Side-chain changes in a minibinder against a FIVAR domain-containing protein

The target is a FIVAR domain-containing protein from Ligilactobacillus salivarius.

Target sequence: MQYKLSLTNEEMVAMIDKLTATKNNLNGKATDFSKADELLEEYNNRDNNQRYHNATAPSQLAYDNAINELKKLQSTTQVTQATVDNAIANVIEAKNQLDGKVLSTEEQNKFDAIKSFKEDIAYYQEAIKYLPDAYRTAAEGLL

Starting binder sequence: SFNVEINEEILDAADALVDKIKNKKAKARLKKTVAHMKIILDDATEKMKKQLRIILAFIAYEVSQ

All structures and outcomes described here come from comparing computed models of the complex, and none has been measured.

The first mutant changes Leu52 to Phe in the binder's third helix, where the leucine makes no consistent contact with the target. Predicted affinity rises. The new ring rests against the target's Phe117, which suggests that the larger aromatic side chain reaches a nonpolar surface that leucine cannot. Phe52 is carried forward.

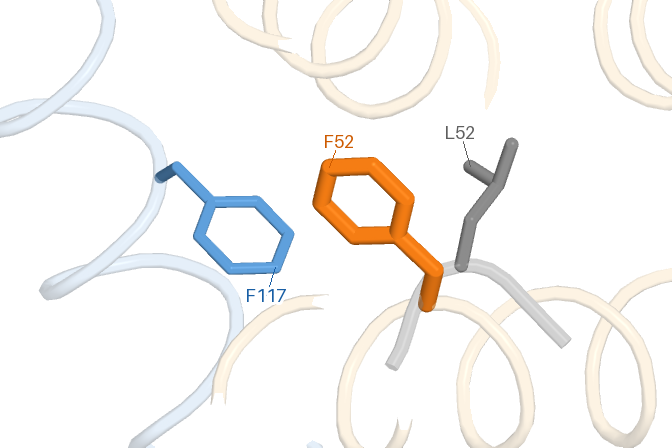
Leu52 to Phe beside the target's Phe117, with the old side chain in gray, the new one in orange and target residues in blue. Each close-up shows one of several predicted models, with close polar atoms joined by dashes; the text counts only contacts that most of the models share.

One turn along the same helix, Ile55 to Ala shortens a side chain that lies against the target's Ile121 and Tyr124. Relative to the best design so far, predicted affinity is about the same. Alanine keeps Tyr124 but loses Ile121, while the binder's Thr33 gains packing and a hydrogen bond with Tyr124 and its Met48 meets the target's Phe117. These adjustments may offset the loss. Ile55 stays.

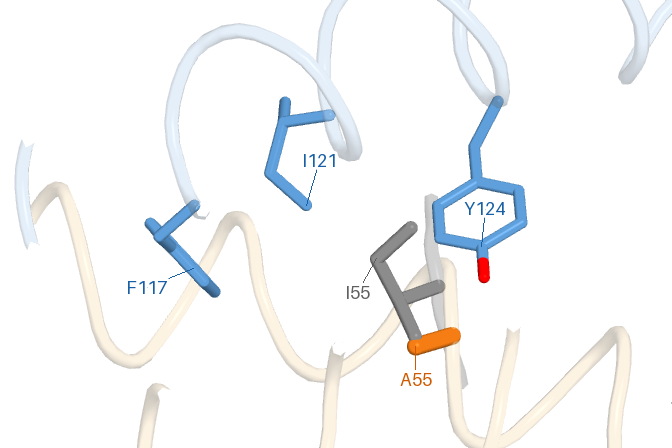
Ile55 to Ala, with the target's Phe117, Ile121 and Tyr124.

The next mutant combines His36 to Arg in the second helix with Met48 to Thr in the third. The histidine touches the target's Ala113 and Ser116, and the methionine its Ile114. This mutant is expected to be a stronger binder. Arg36 keeps the histidine's partners and adds a salt bridge to the target's Asp120, whereas Thr48 only grazes Phe117. The charge pairing is a plausible cause, although the effects of the two changes cannot be separated. Both are carried forward.

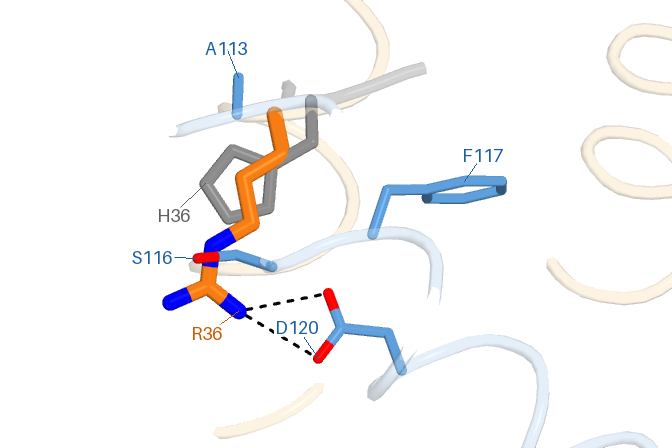
His36 to Arg, with the target's Ala113, Ser116, Phe117 and Asp120.

In the second helix, Ile40 to Leu alters a residue seated against the target's Ala113, Ile114 and Phe117. Predicted affinity hardly moves. Leucine touches the same residues, so this patch appears to accept either branching pattern in a hydrophobic side chain of this size. Ile40 is retained.

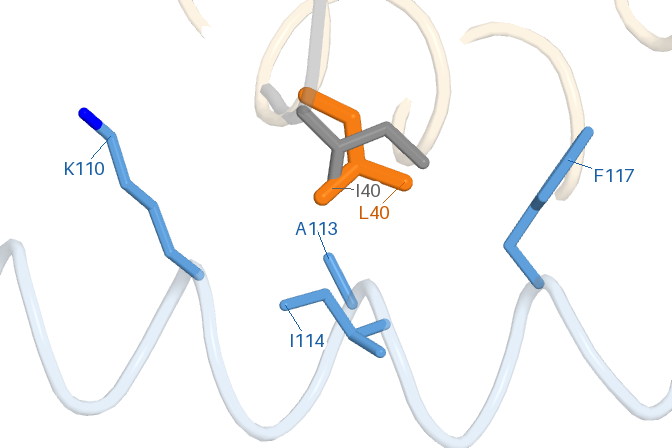
Ile40 to Leu, with the target's Lys110, Ala113, Ile114 and Phe117.

Ala60 to Glu places a charge late in the third helix, where alanine just brushes the target's Tyr135. The mutant is expected to bind about as well as the best design so far. Glutamate makes equally little contact, probably because the position is peripheral to the interface, and the change is not kept.

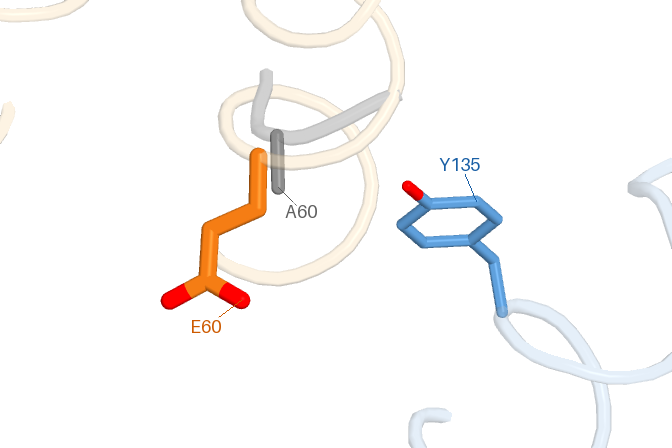
Ala60 to Glu near the target's Tyr135.

Arg53 to Val and Ile55 to Met are made together in the third helix. Arg53 leans on the target's Leu142, and Ile55 now contacts its Phe117, Ile121 and Tyr124. Predicted affinity falls sharply. Valine reaches the target's Ala139 and Leu143 as well as Leu142, while methionine loses Phe117. Since alanine is tolerated at position 55, lost packing alone is an unlikely explanation. The longer methionine may fit poorly, or valine may suit the helix less well than arginine, and neither change is kept.

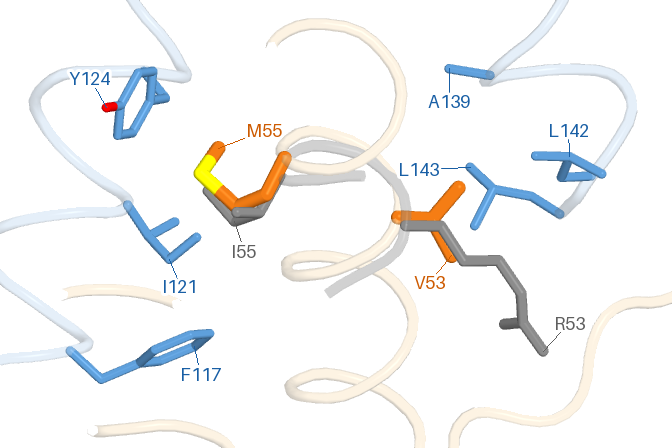
Arg53 to Val and Ile55 to Met, with the target's Phe117, Ile121, Tyr124, Ala139, Leu142 and Leu143.

Met37 to His replaces a second-helix side chain that lies on the target's Phe117. The result is expected to be a much weaker binder. Histidine still touches Phe117, but contacts shift elsewhere: some form, while the binder's Arg36, Gln51 and Arg53 lose the target's Ala113, Phe117 and Leu142, respectively. A rigid, polar ring is probably a poor substitute for flexible methionine on this nonpolar surface. Met37 stays.

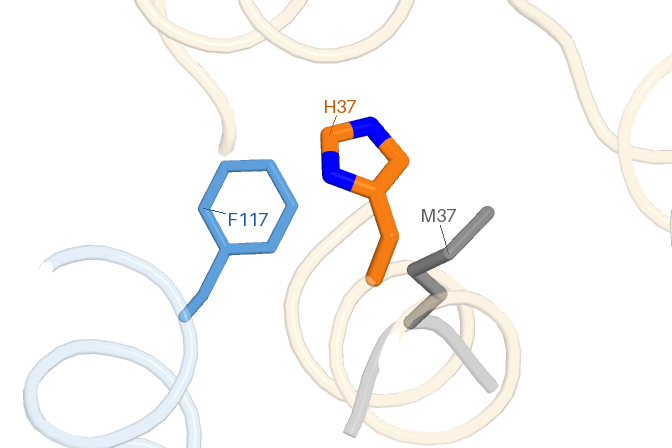
Met37 to His beside the target's Phe117.

Another mutant pairs Leu30 to Lys in the second helix with Tyr61 to Trp in the third. The leucine contacts the target's Tyr124, and the tyrosine its Leu131, Pro132 and Tyr135. There is a large fall in predicted affinity. Both new residues keep those partners, but the binder's Arg29 loses Tyr124 and its Thr33 loses the target's Phe117. A charge in place of leucine may be costly to bury, though the bulk of tryptophan could also contribute. Both changes are dropped.

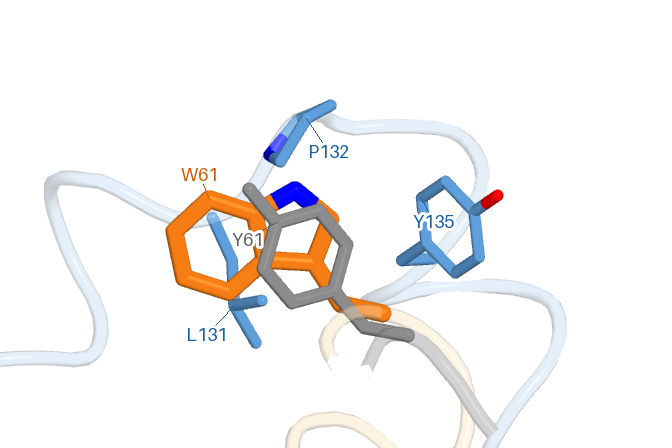
Tyr61 to Trp, with the target's Leu131, Pro132 and Tyr135.

Leu30 to Tyr is combined with Ile39 to Thr, both in the second helix. Leu30 sits against the target's Tyr124, and Ile39 against its Asn109, Lys110 and Ala113. Predicted affinity falls steeply. The binder cannot be placed reliably on the target, so its new contacts are unknown. Crowding by tyrosine and loss of hydrophobic surface with threonine are both possible causes, and the best design so far is unchanged.

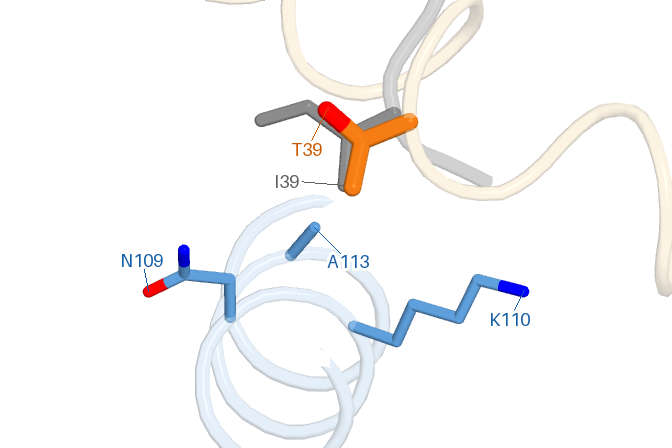
Ile39 to Thr, with the target's Asn109, Lys110 and Ala113.

Asp43 to Pro, late in the second helix, comes with Ala60 to Leu. The aspartate forms a salt bridge with the target's Lys110, while the alanine scarcely reaches Tyr135. Predicted affinity holds level. Proline has no lasting target contact and leucine remains marginal, but the backbone of the binder's Asp42 now hydrogen bonds to Lys110, and some packing is gained elsewhere. The salt bridge thus seems replaceable. Neither change is adopted.

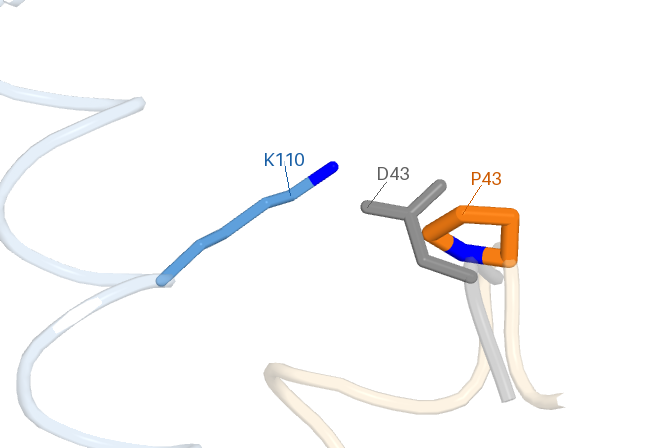
Asp43 to Pro near the target's Lys110.

Ile40 to Thr and Tyr61 to Phe alter opposite ends of the interface. Ile40 covers the target's Ala113, Ile114 and Phe117, and Tyr61 its Leu131, Pro132 and Tyr135. This mutant is expected to be a weaker binder. Phe61 keeps the tyrosine's partners, but Thr40 loses Phe117, as does the binder's Gln51. Given that leucine is tolerated at position 40, threonine may be too small or polar there, although removal of the tyrosine hydroxyl could also matter. The pair is set aside.

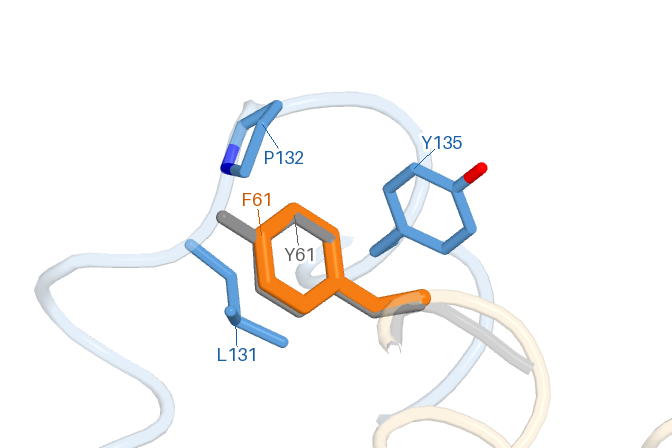
Tyr61 to Phe, with the target's Leu131, Pro132 and Tyr135.

Arg36 to Ala is made alongside Gln51 to Tyr. The arginine touches the target's Ala113 and Ser116 and pairs with Asp120, while the glutamine, in the third helix, lies against the target's Phe117 and Ile121. Predicted affinity falls. Ala36 retains only Ala113, and Tyr51 adds packing and a hydrogen bond with the target's Gln125. The binder's Lys32 takes up a salt bridge with Asp120, but these gains may not make up for the arginine. Neither change is tested alone, and neither is kept.

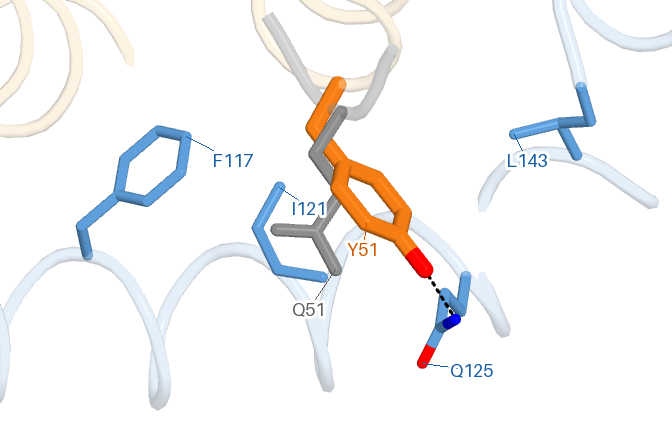
Gln51 to Tyr, with the target's Phe117, Ile121, Gln125 and Leu143.

Gln51 to Phe, made by itself, replaces the same glutamine on the target's Phe117 and Ile121. Predicted affinity is essentially unchanged. The ring also reaches the target's Asp120 and Tyr124, but the binder's Ile54 and Ile55 lose Ile121, so the new packing may simply displace the old. That an aromatic ring is tolerated here hints that the preceding fall owes more to position 36. Gln51 stays.

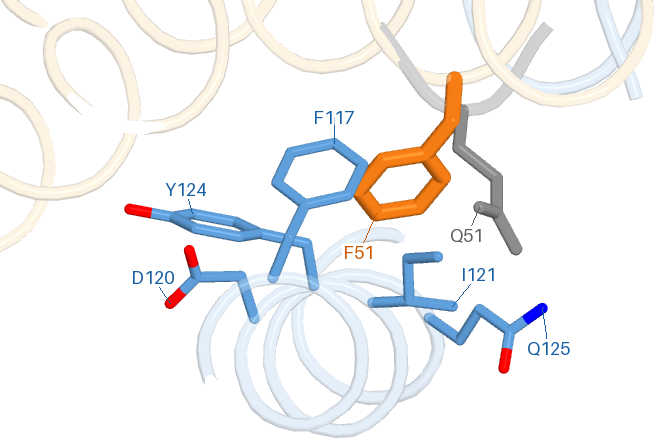
Gln51 to Phe, with the target's Phe117, Asp120, Ile121, Tyr124 and Gln125.

Ala57 to Ile enlarges a third-helix residue that only skims the target's Tyr135 and Ala139. The mutant is expected to be a stronger binder. Isoleucine settles against Tyr135, Ala138 and Ala139, and the binder's Ile54 gains contact with the target's Ile128. The larger hydrophobic side chain probably fills space that alanine leaves open. Ile57 joins the best design so far.

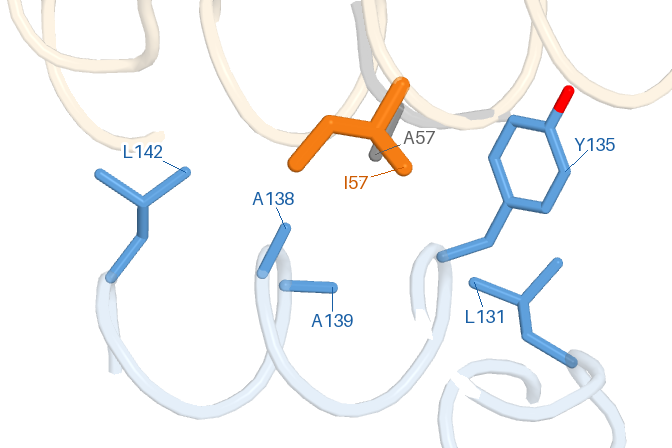
Ala57 to Ile, with the target's Leu131, Tyr135, Ala138, Ala139 and Leu142.

On this background, Gln51 to Trp puts a larger ring where glutamine meets the target's Phe117 and Ile121. No appreciable difference in predicted affinity follows. Tryptophan extends to the target's Tyr124, Gln125, Ile128 and Leu143, yet the binder's Ile54 and Ile55 again lose Ile121. As with phenylalanine, a wider reach seems to come at the expense of neighboring side chains, and glutamine is retained.

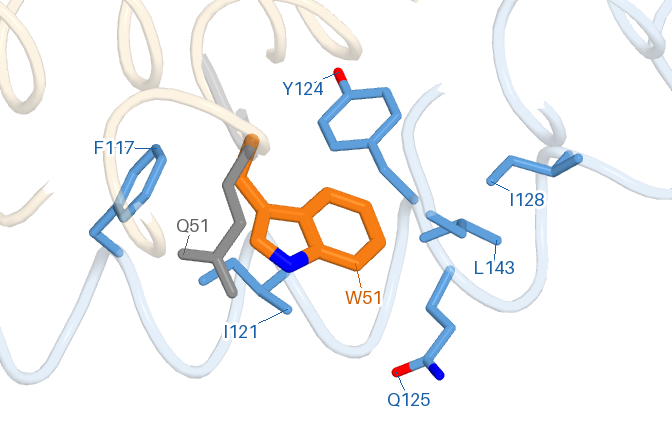
Gln51 to Trp, with the target's Phe117, Ile121, Tyr124, Gln125, Ile128 and Leu143.

Arg53 to Lys exchanges one basic residue for another where the binder contacts the target's Leu142. The two designs are expected to bind similarly. Lysine keeps Leu142, although the binder's Phe2 loses it. The aliphatic stem of either side chain can presumably serve this contact, and Arg53 remains.

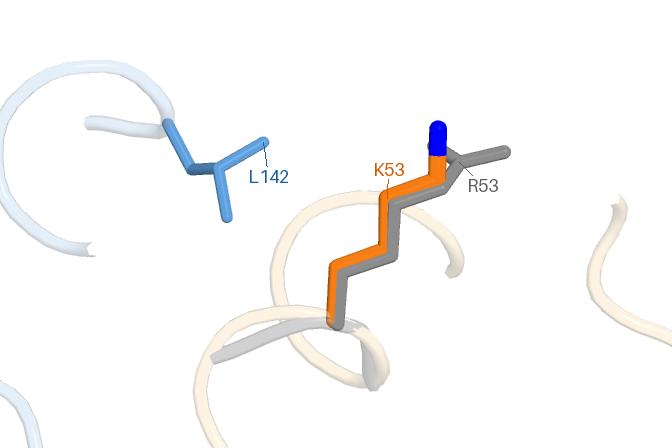
Arg53 to Lys beside the target's Leu142.

Thr33 to Lys lengthens a second-helix residue that fits against the target's Phe117 and Asp120 and hydrogen bonds to the latter. Predicted affinity falls by a wide margin. Lysine keeps both partners and forms a salt bridge with Asp120, but the binder's Arg36, Met37 and Ile54 lose the target's Ala113, Phe117 and Ile121, respectively. The site probably lacks room for a long side chain, even one of complementary charge. Thr33 is kept.

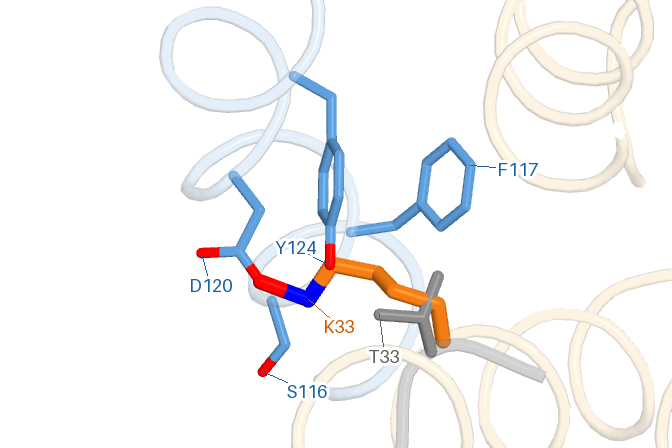
Thr33 to Lys, with the target's Ser116, Phe117, Asp120 and Tyr124.

Thr33 to His is paired with Ile57 to Tyr. The threonine engages the target's Phe117 and Asp120, and the isoleucine its Tyr135, Ala138 and Ala139. A far weaker binder is expected. The modelled arrangement is too uncertain for contacts to be assigned. Crowding at position 33 would agree with the lysine result, but tyrosine may also be too large for position 57. Neither change is carried forward.

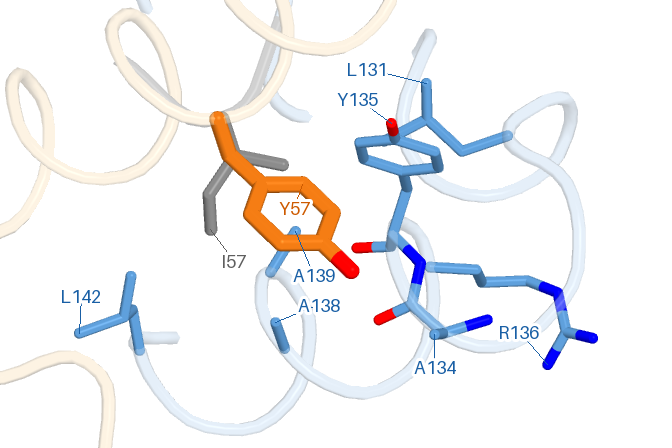
Ile57 to Tyr, with the mutant laid onto the earlier design's pose near the target's Tyr135, Ala138, Ala139 and Leu142.

The best design overall carries Leu52 to Phe, His36 to Arg, Met48 to Thr and Ala57 to Ile. Its predicted affinity is far higher than that of the starting design, and its interface is modelled with confidence.

Final binder sequence: SFNVEINEEILDAADALVDKIKNKKAKARLKKTVARMKIILDDATEKTKKQFRIILIFIAYEVSQ

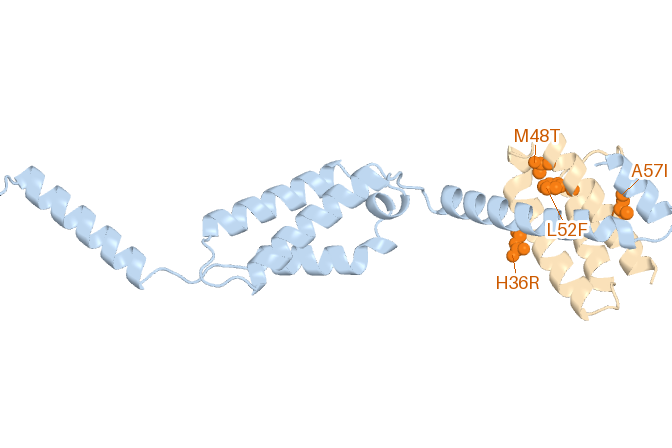
The final complex, with the target in pale blue, the binder in pale orange and the side chains that differ from the start as orange spheres.

The predictions favor a binder whose second and third helices cover a largely hydrophobic face of the target. Around the target's Phe117, they favor methionine over histidine at binder position 37, isoleucine or leucine at 40, and phenylalanine at 52. The binder's Leu30, Ile54, Ile55 and Phe58 continue the packing across the target's Ile121, Tyr124 and Ile128. Farther along, isoleucine is preferred to alanine at position 57, against the target's Tyr135, Ala138 and Ala139, while the binder's Tyr61 covers the adjoining loop. At the target's Asp120, the favored arrangement is a compact, hydrogen-bonding threonine at position 33 and, less certainly, an arginine reaching in from 36.

The clearest changes to avoid are lysine at position 33 and histidine at 37. Lysine or tyrosine at 30, threonine at 40, and valine at 53 with methionine at 55 also warrant caution, though each is seen only in a double mutant. Aromatic rings at 51 and larger residues at 60 bring no predicted gain, and the salt bridge from 43 appears dispensable. Added contact seems to raise predicted affinity where it takes up unused surface and leaves the neighboring packing largely in place.